An antibody Fv against an Spx/MgsR family regulatory protein

The starting design was an antibody Fv seated on loops and helices of an Spx/MgsR family RNA polymerase-binding regulatory protein from a Tissierellia bacterium. All structures and outcomes here were computed rather than measured, with binding judged by how a model scored the interface.

Target sequence: MTRLFCIDRCTTCQAAKKDLKERGVAYDSIDLKTDPPTKEELTRWIKQHPRGIAAFFNTSGILYRELDMKTKRKELSEEELVELLSSEGMLVKRPILEYQGEVIVGYKKEMYEDFFDAK

Starting design: VH: QVQLVESGGGVVQPGRSLRLSCAASGFTVYDYNMHWVRQAPGKGLEWVAVMAGRSNYTDYVDSVKGRFTISRDNSKNTLYLQMNRLRAEDTAVYYCARLDLSQSRKPSSGGEPKEDVWGQGTTVTVSS VL: DIQMTQSPSSLSASVGDRVTITCRASQGIYDFLGWYQQKPGKAPKRLIYAADILQSGVPSRFSGSGSGTEFTLTISSVQPEDFVTYYCLQVNQLPFTFGGGTKVEIK

Modelled complex:
């Protein structure tokens, strides 16, 4: 099962959708605002990602600044941070592609090329 | 006790291949992001490659893409770096590392150490 | 790729001096930067992570600061064992990149 986590009017999300269409990859589109990733999904994905939990924060986002996540990220436990990410979809970096049990966060054409060429 | 031990370095001619091994003890390699870092004689550190934990995701520095392959053998708890078409500029000490990327004072899992684990390094010399 | 420009490449100091080393990133890396110490013939050892968090077991004379593109490692009162080489490392995006290093030498 392939899932793409996005929000409306996200240019990097649109680029990811276009890339997947060109590859013929079917996917379910998931709205991060209404259906953020679960704690269980985030916990699993963090362990797989070479940058860990840091990869999953929308660090340039307004909510990140408003919640003072620069401070909280350093002082809270991973469990507490996963709780925040799972309850506040606008804190989550987008797009997130889950494909064959693996996850890619963000969009760059070269990153998608490398990922799919390994398949 | 957590430990990484590299082996497989040596002197080889340009264009030849070499496979480095990194044997781990005290933890399961499959569960962690594992890295190779190298240092040419008299030069600084250069990150070379990563293999993500619980995943087949890999990435490399541009200068080695298409020539080097990072892999692991879970039954031997060992990380590998296959180096093909070696060049003089690949001459370096190669370190295997488990890098901690938590970025937090307070880890959430009970078993994860807050420190990096590095091997002692293995030397690769590429000369004609 | 993110280039890390580390300065100075070397410096001389006496025991007890305050030493300052800087790294500049070619683009913003937030606070995803570490500082490493390397003794001759040894693997690197992490001193600081997340720009300003001191690694457990590292003496309090070491401190880090900065965010965005400019970062500083400070040794408040340099000790005999500190005359070694230091590197910054950005971990904001792959490929990860080190600064060129700073050798701290005894005057």
């Amino acid at each position: 099962m392939t899932r793409l986590f996005c929000i409306d009017r996200c240019t990097t999300c649109q680029a990811a959708k276009k890339d997947l269409k060109e590859r013929g990859v079917a996917y379910d589109s998931i709205d991060l605002k209404t259906d953020p990733p679960t704690k269980e999904e985030l916990t699993r994905w963090i362990k797989q990602h070479p940058r860990g939990i840091a990869a999953f924060f929308n660090t340039s986002g307004i909510l990140y600044r408003e919640l003072d996540m620069k401070t909280k990220r350093k002082e809270l436990s991973e469990e507490e941070l996963v709780e925040l990410l799972s309850s506040e979809g606008m804190l989550v970096k987008r797009p997130i592609l889950e494909y064959q049990g693996e996850v890619i966060v963000g969009y760059k054409k070269e990153m998608y090329e490398d990922f799919f060429d390994a398949k | 006790q957590v430990q990484l031990v590299e082996s497989g370095g040596g002197v080889v001619q340009p264009g030849r291949s070499l496979r480095l091994s990194c044997a781990a003890s005290g933890f399961t390699v499959y569960d962690y992001n594992m890295h190779w870092v190298r240092q040419a004689p008299g030069k600084g550190l250069e990150w070379v490659a990563v293999m993500a934990g619980r995943s087949n995701y890999t990435d490399y520095v541009d200068s080695v893409k298409g020539r080097f392959t990072i892999s692991r053998d879970n039954s031997k708890n060992t990380l590998y770096l296959q180096m093909n078409r070696l060049r003089a500029e690949d001459t370096a000490v190669y370190y295997c590392a488990r890098l901690d990327l938590s970025q937090s004072r307070k880890p959430s899992s009970g078993g994860e150490p807050k420190e990096d684990v590095w091997g002692q390094g293995t030397t690769v010399t590429v000369s004609s | 790729d993110i280039q890390m420009t580390q300065s100075p490449s070397s410096l001389s100091a006496s025991v007890g001096d305050r030493v300052t080393i800087t790294c500049r990133a070619s683009q913003g890396i937030y606070d995803f930067l570490g500082w490493y110490q390397q003794k001759p013939g040894k693997a690197p050892k992490r001193l600081i992570y997340a720009a300003d968090i001191l690694q457990s077991g590292v003496p309090s004379r070491f401190s880090g600061s900065g965010s965005g593109t400019e970062f500083t490692l400070t040794i408040s009162s340099v000790q005999p064992e500190d005359f070694v080489t230091y590197y910054c490392l950005q971990v904001n995006q792959l490929p990860f990149t080190f600064g060129g290093g700073t050798k701290v030498e005894i005057k």

Binder residues are marked HC (heavy chain) or LC (light chain) and numbered sequentially along each chain, not by an antibody scheme. HC Asn33, HC Val50, HC Tyr57 and LC Leu94 surrounded target Pro50. At a second patch, LC Asp31 and LC Asp52 formed salt bridges with target Lys74, while the third HC loop hydrogen-bonded to that lysine's backbone. Each variant was made from, and compared with, the working design, meaning the best found up to then.

The first variant changed HC Lys106 to Arg and LC Phe32 to Ile. The lysine had rested against target Ser77, and the phenylalanine against target Ala54 and Arg73. Predicted affinity was lower. The arginine added a salt bridge to target Glu80, but the isoleucine hardly reached the ring's former partners, and HC Gln103 lost its backbone hydrogen bond to target Arg73. Neither substitution could be blamed individually.

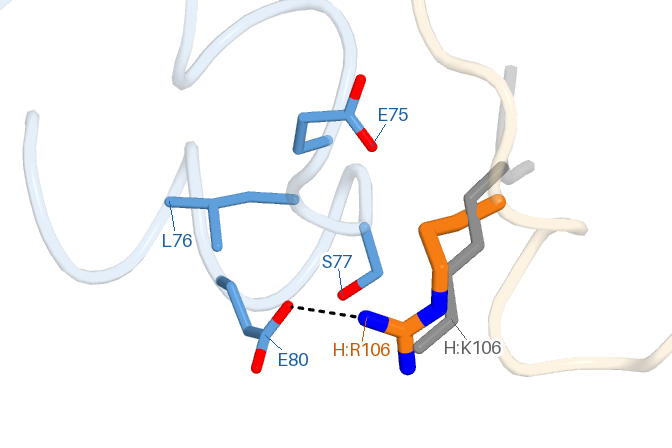
HC Lys106 to Arg near target Leu76, Ser77 and Glu80, with the old side chain gray, the new one orange and target residues blue. Dashes in these pictures mark polar contacts in a single prediction; the discussion ignores those that don't recur across predictions.

Next, HC Tyr57 to Gly was paired with LC Ala50 to Leu. The tyrosine had lain against target Pro50, while the alanine had touched target Lys74 and bonded to it through the backbone. The variant ranked far worse, and no reliable binding pose emerged. Removing a ring from one patch, crowding the other, or both may have been responsible.

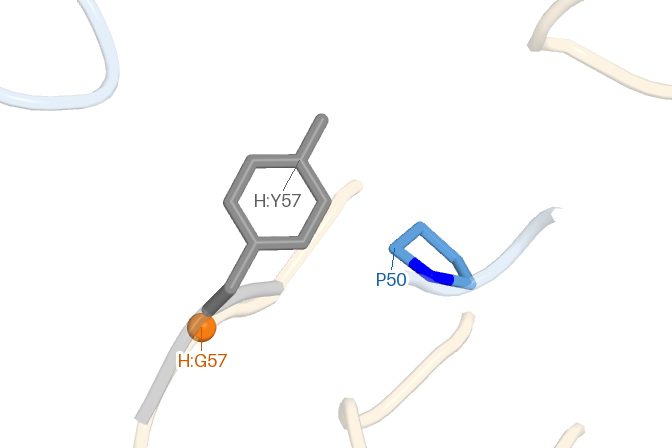
HC Tyr57 to Gly beside target Pro50, overlaid on the earlier design's pose.

In the second HC loop, Arg54 to Lys came with Asn56 to Tyr. The arginine had grazed target Lys47 and Gln48, and the asparagine target Glu102. Predicted affinity was essentially unchanged, and the pair was not kept. The new lysine settled against target Lys47, the tyrosine stayed peripheral, and HC Gln103 lost its backbone bond to target Arg73. Keeping the loop's charge the same may explain the even result.

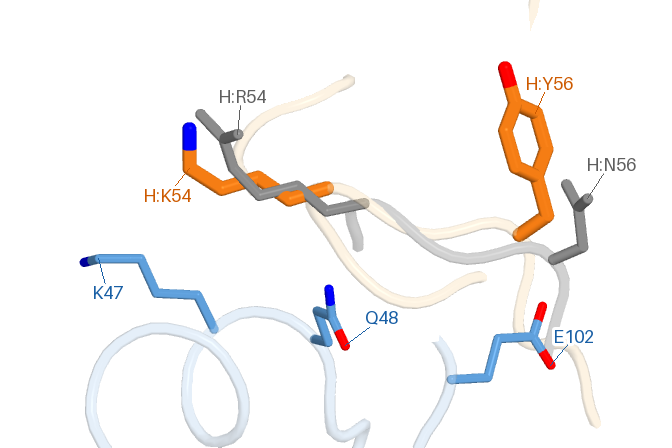
HC Arg54 to Lys and HC Asn56 to Tyr with target Lys47, Gln48 and Glu102.

LC Asp31 to Gln altered a residue of the first LC loop that had formed salt bridges with target Arg73 and Lys74. This substitution was predicted to destabilize the complex greatly, and the Fv could not be placed with confidence. Glutamine can hydrogen-bond but is neutral and longer, so a short, negative side chain probably mattered at this basic patch.

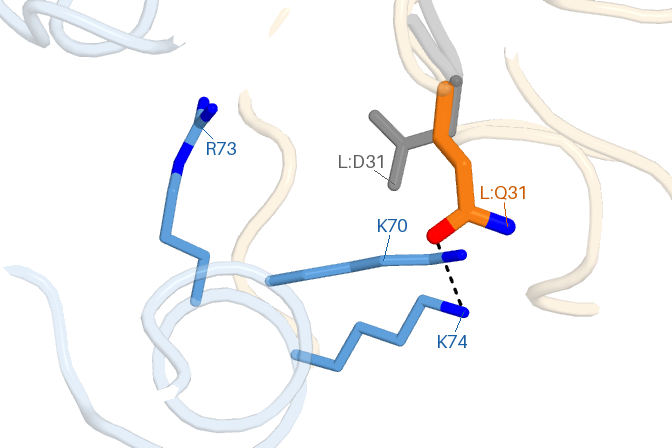
LC Asp31 to Gln with target Lys70, Arg73 and Lys74.

Another variant changed the same salt-bridging LC Asp31 to Trp, along with HC Ser102 to Asn at a position that had only brushed target Ile53. It was far inferior by the score, with no dependable pose. Loss of the carboxylate again offered a likely explanation, although the bulky indole or the HC substitution could have contributed.

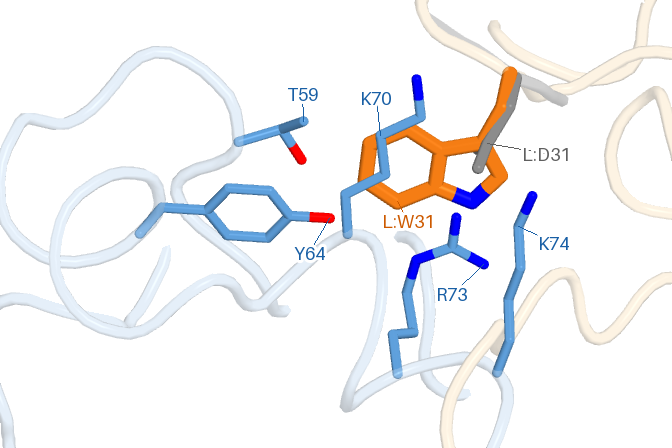
LC Asp31 to Trp, overlaid on the earlier design's pose, among target Thr59, Tyr64, Lys70, Arg73 and Lys74.

HC Ser55 to Arg was combined with LC Asn92 to Glu. The serine had lightly touched target Gln48 and Glu102, and the asparagine's backbone had hydrogen-bonded to target Arg51. The variant was expected to be a weaker binder. Yet the glutamate preserved that bond, and the arginine lay against both of the serine's neighbours and bonded to the backbone of target Gly101. These contacts did not explain the decline.

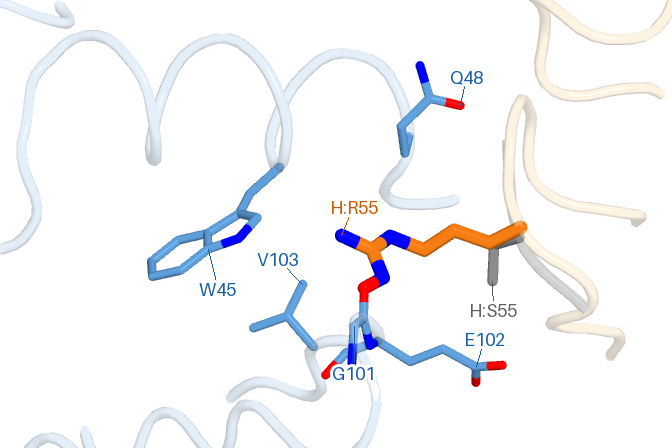
HC Ser55 to Arg near target Gln48, Gly101 and Glu102.

HC Gly53 to Phe and HC Ser55 to Leu enlarged two residues that had skimmed the target, the glycine at Lys47 and Gln48 and the serine at Gln48 and Glu102. Predicted affinity was much lower, and the pose became uncertain. Large nonpolar groups plausibly suited this polar surface poorly, and replacing glycine may also have strained the loop.

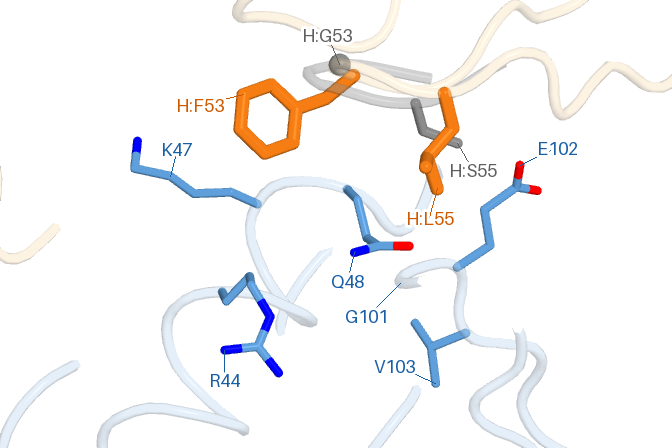
HC Gly53 to Phe and HC Ser55 to Leu near target Lys47, Gln48 and Glu102.

HC Arg54 to Gln was tested alone, at the position in marginal contact with target Lys47 and Gln48. It ranked better and became the working design. The glutamine packed against target Lys47, although HC Gln103 lost its backbone bond to target Arg73. The earlier lysine had made the same contact in a variant that gained nothing, which suggested that the benefit came from removing a positive charge beside target Lys47.

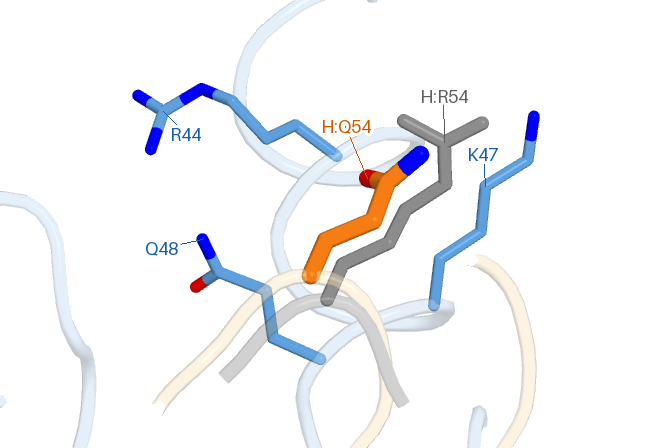
HC Arg54 to Gln with target Arg44, Lys47 and Gln48.

On this background, HC Leu101 to Thr accompanied LC Phe32 to Asp. The leucine had leaned on target Arg51, and the phenylalanine on target Ala54 and Arg73. The result was expected to be a far weaker binder, and no trustworthy pose was found. Two hydrophobic side chains had become smaller and polar at once, so this variant could not apportion the loss.

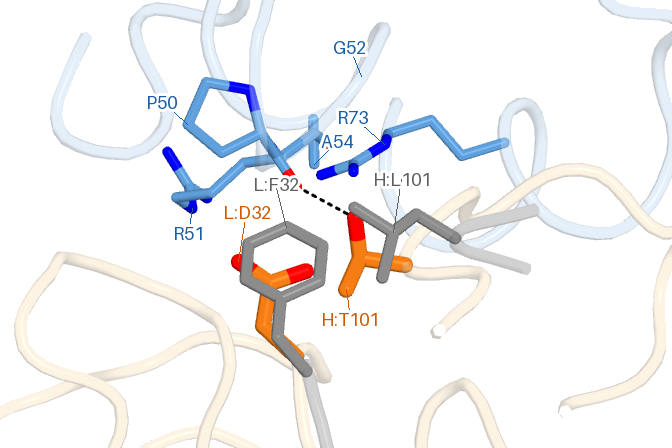
HC Leu101 to Thr and LC Phe32 to Asp near target Arg51, Ala54 and Arg73.

LC Ile53 to Gln replaced a residue of the second LC loop that had rested on target Lys74. The variant ranked far worse, and its placement was unresolved. A lysine carries its charge on a long hydrocarbon stem, and the isoleucine probably gave that stem a nonpolar surface that glutamine could not match.

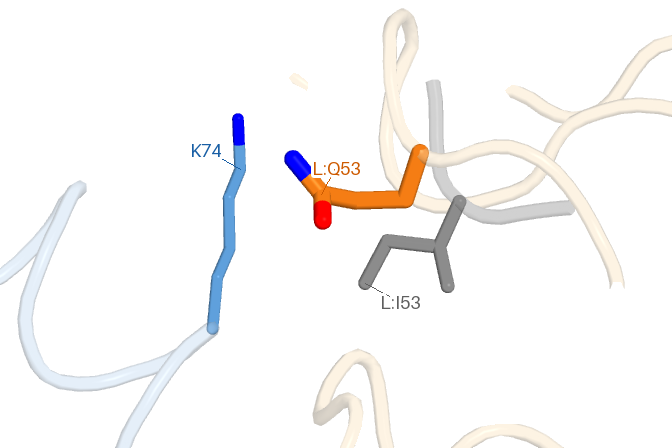
LC Ile53 to Gln beside target Lys74.

LC Tyr30 to Leu was then made together with LC Phe32 to Asp. The tyrosine had contacted target Thr59, and the phenylalanine target Ala54 and Arg73. The pair was superior by the score and was carried forward. The leucine kept the Thr59 contact, while the aspartate found no stable partner. HC Asn33 gained a hydrogen bond to the target Pro50 backbone, and LC Asp31 lost its salt bridge to target Arg73. These shifts did not clearly explain the gain. LC Asp32 was tolerable in this setting, however, so its earlier poor showing may have reflected HC Thr101 or the retained LC Tyr30.

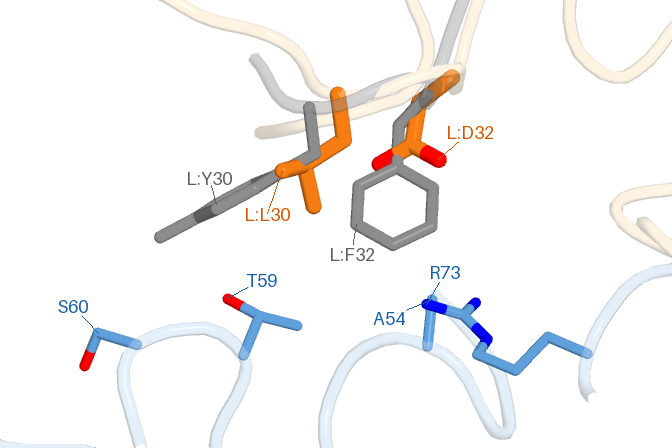
LC Tyr30 to Leu and LC Phe32 to Asp with target Ala54, Thr59, Ser60 and Arg73.

HC Gly53 to Asn and HC Gly110 to Asn followed. The first glycine had made glancing contact with target Lys47 and Gln48, the second with target Glu79. Predicted affinity was far lower. HC Asn53 packed against both its neighbours and bonded to the target Lys47 backbone, while HC Asn110 remained marginal. Meanwhile HC Gln54 left target Lys47, and hydrogen bonds from HC Asn33 to target Pro50 and HC Ser109 to target Glu79 disappeared. One or both glycines may have permitted loop shapes that supported nearby contacts.

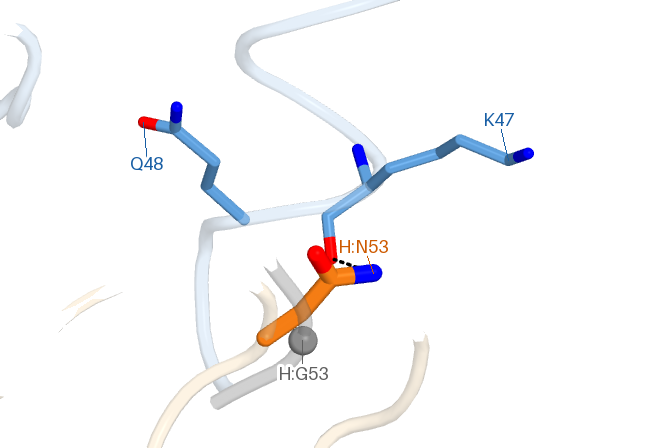
HC Gly53 to Asn with target Lys47 and Gln48.

HC Tyr57 to Phe removed only the hydroxyl from a ring lying against target Pro50. The change was predicted to destabilize the complex severely. The ring still met the proline, and target Arg51 gained a salt bridge with LC Asp32 and a bond to the LC Val91 backbone. However, HC Leu101 left that arginine, HC Asn33 and HC Gln103 lost hydrogen bonds, and HC Asp59 approached the like-charged target Asp114. The hydroxyl seemed to help position the wider interface, though no direct bond to the target accounted for this.

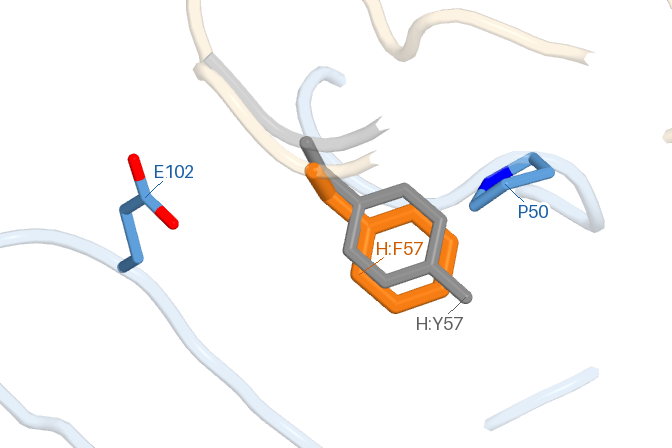
HC Tyr57 to Phe with target Pro50 and Glu102.

HC Asn33 to Met and LC Leu94 to Met changed two more neighbours of target Pro50. The asparagine had also hydrogen-bonded to the backbone of target His49 and Pro50. This variant ranked much worse. Both methionines touched the proline, but the asparagine's bonds were gone and HC Val50 lost its hold there, even as the second HC loop formed new backbone bonds to target Lys47 and Gln48. The missing amide was a plausible cause, though it was not tested alone.

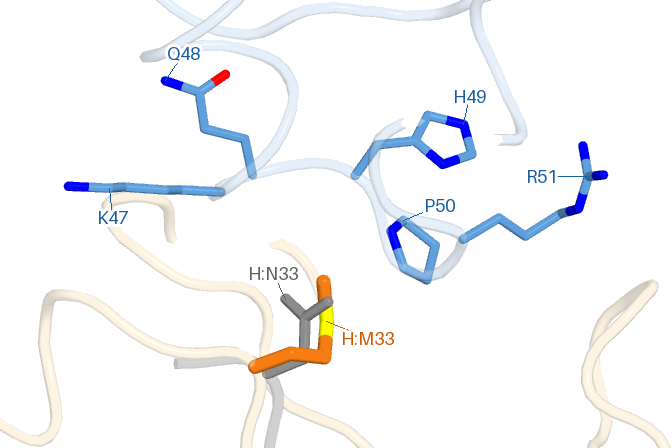
HC Asn33 to Met near target His49, Pro50 and Arg51.

HC Asn56 to Thr was joined with HC Leu101 to Glu. The asparagine had scarcely reached target Glu102, and the leucine had lain along target Arg51. The variant scored about level with the working design and was not adopted. The threonine bonded to Glu102 through both backbone and side chain, and the glutamate maintained the packing on Arg51. Leucine thus appeared replaceable, although opposing effects could have cancelled.

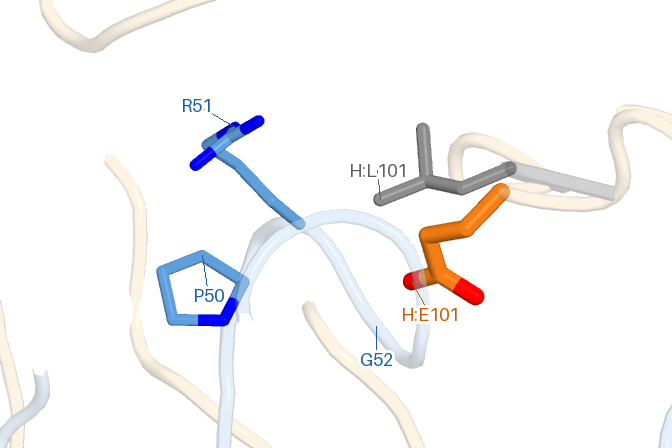
HC Leu101 to Glu with target Pro50, Arg51 and Gly52.

HC Asn56 to Lys and LC Val91 to Thr altered residues on the fringes of target Glu102 and Arg51, respectively. Predicted affinity was higher, and both were retained. HC Lys56 bonded through its backbone to target Glu102, HC Ser55 gained a hydrogen bond to the same residue, and the HC Gln54 backbone bonded to target Gln48. LC Thr91 stayed peripheral. A positive charge may have helped seat the loop near the glutamate, but no salt bridge appeared, and neither substitution could be credited alone.

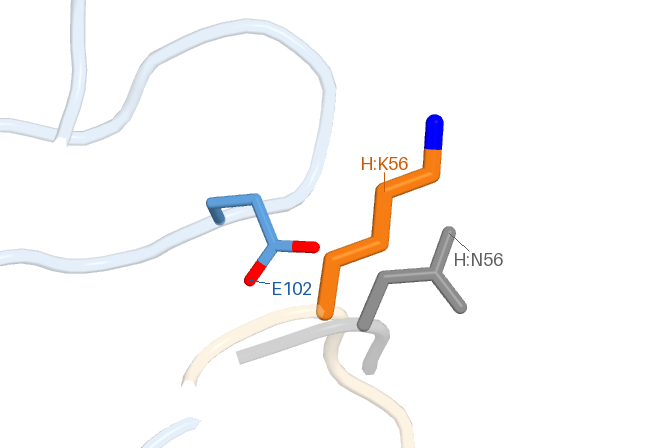
HC Asn56 to Lys beside target Glu102.

That variant was the best overall, carrying HC Arg54 to Gln, HC Asn56 to Lys, LC Tyr30 to Leu, LC Phe32 to Asp and LC Val91 to Thr. It ranked far better than the starting design, and its interface was predicted with confidence.

Final design: VH: QVQLVESGGGVVQPGRSLRLSCAASGFTVYDYNMHWVRQAPGKGLEWVAVMAGQSKYTDYVDSVKGRFTISRDNSKNTLYLQMNRLRAEDTAVYYCARLDLSQSRKPSSGGEPKEDVWGQGTTVTVSS VL: DIQMTQSPSSLSASVGDRVTITCRASQGILDDLGWYQQKPGKAPKRLIYAADILQSGVPSRFSGSGSGTEFTLTISSVQPEDFVTYYCLQTNQLPFTFGGGTKVEIK

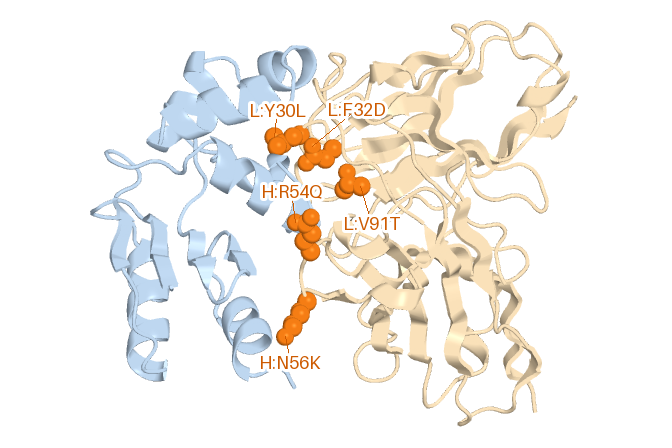
The final complex, with the target pale blue, the binder pale orange and side chains that differ from the start as orange spheres.

The predictions favored a binder anchored at two sites. Around target Pro50, they preferred a hydrogen-bonding amide at HC 33 and tyrosine specifically at HC 57, with nonpolar packing from HC Val50 and LC Leu94. Around target Lys74, they favored an acid at LC 31 and a hydrophobic side chain at LC 53, alongside LC Asp52 and the small LC Ala50. The third HC loop extended the interface over target Arg51 and from target Arg73 to Glu80.

The predicted gains came at the edges, from a neutral residue at HC 54 and from two pairs, LC Leu30 with LC Asp32 and HC Lys56 with LC Thr91. The predictions argued against neutralizing LC Asp31, making LC Ile53 polar or trimming HC Tyr57 and, on paired evidence only, against enlarging HC Gly53. New contacts did not by themselves raise predicted affinity, particularly when bonds at the anchors were lost.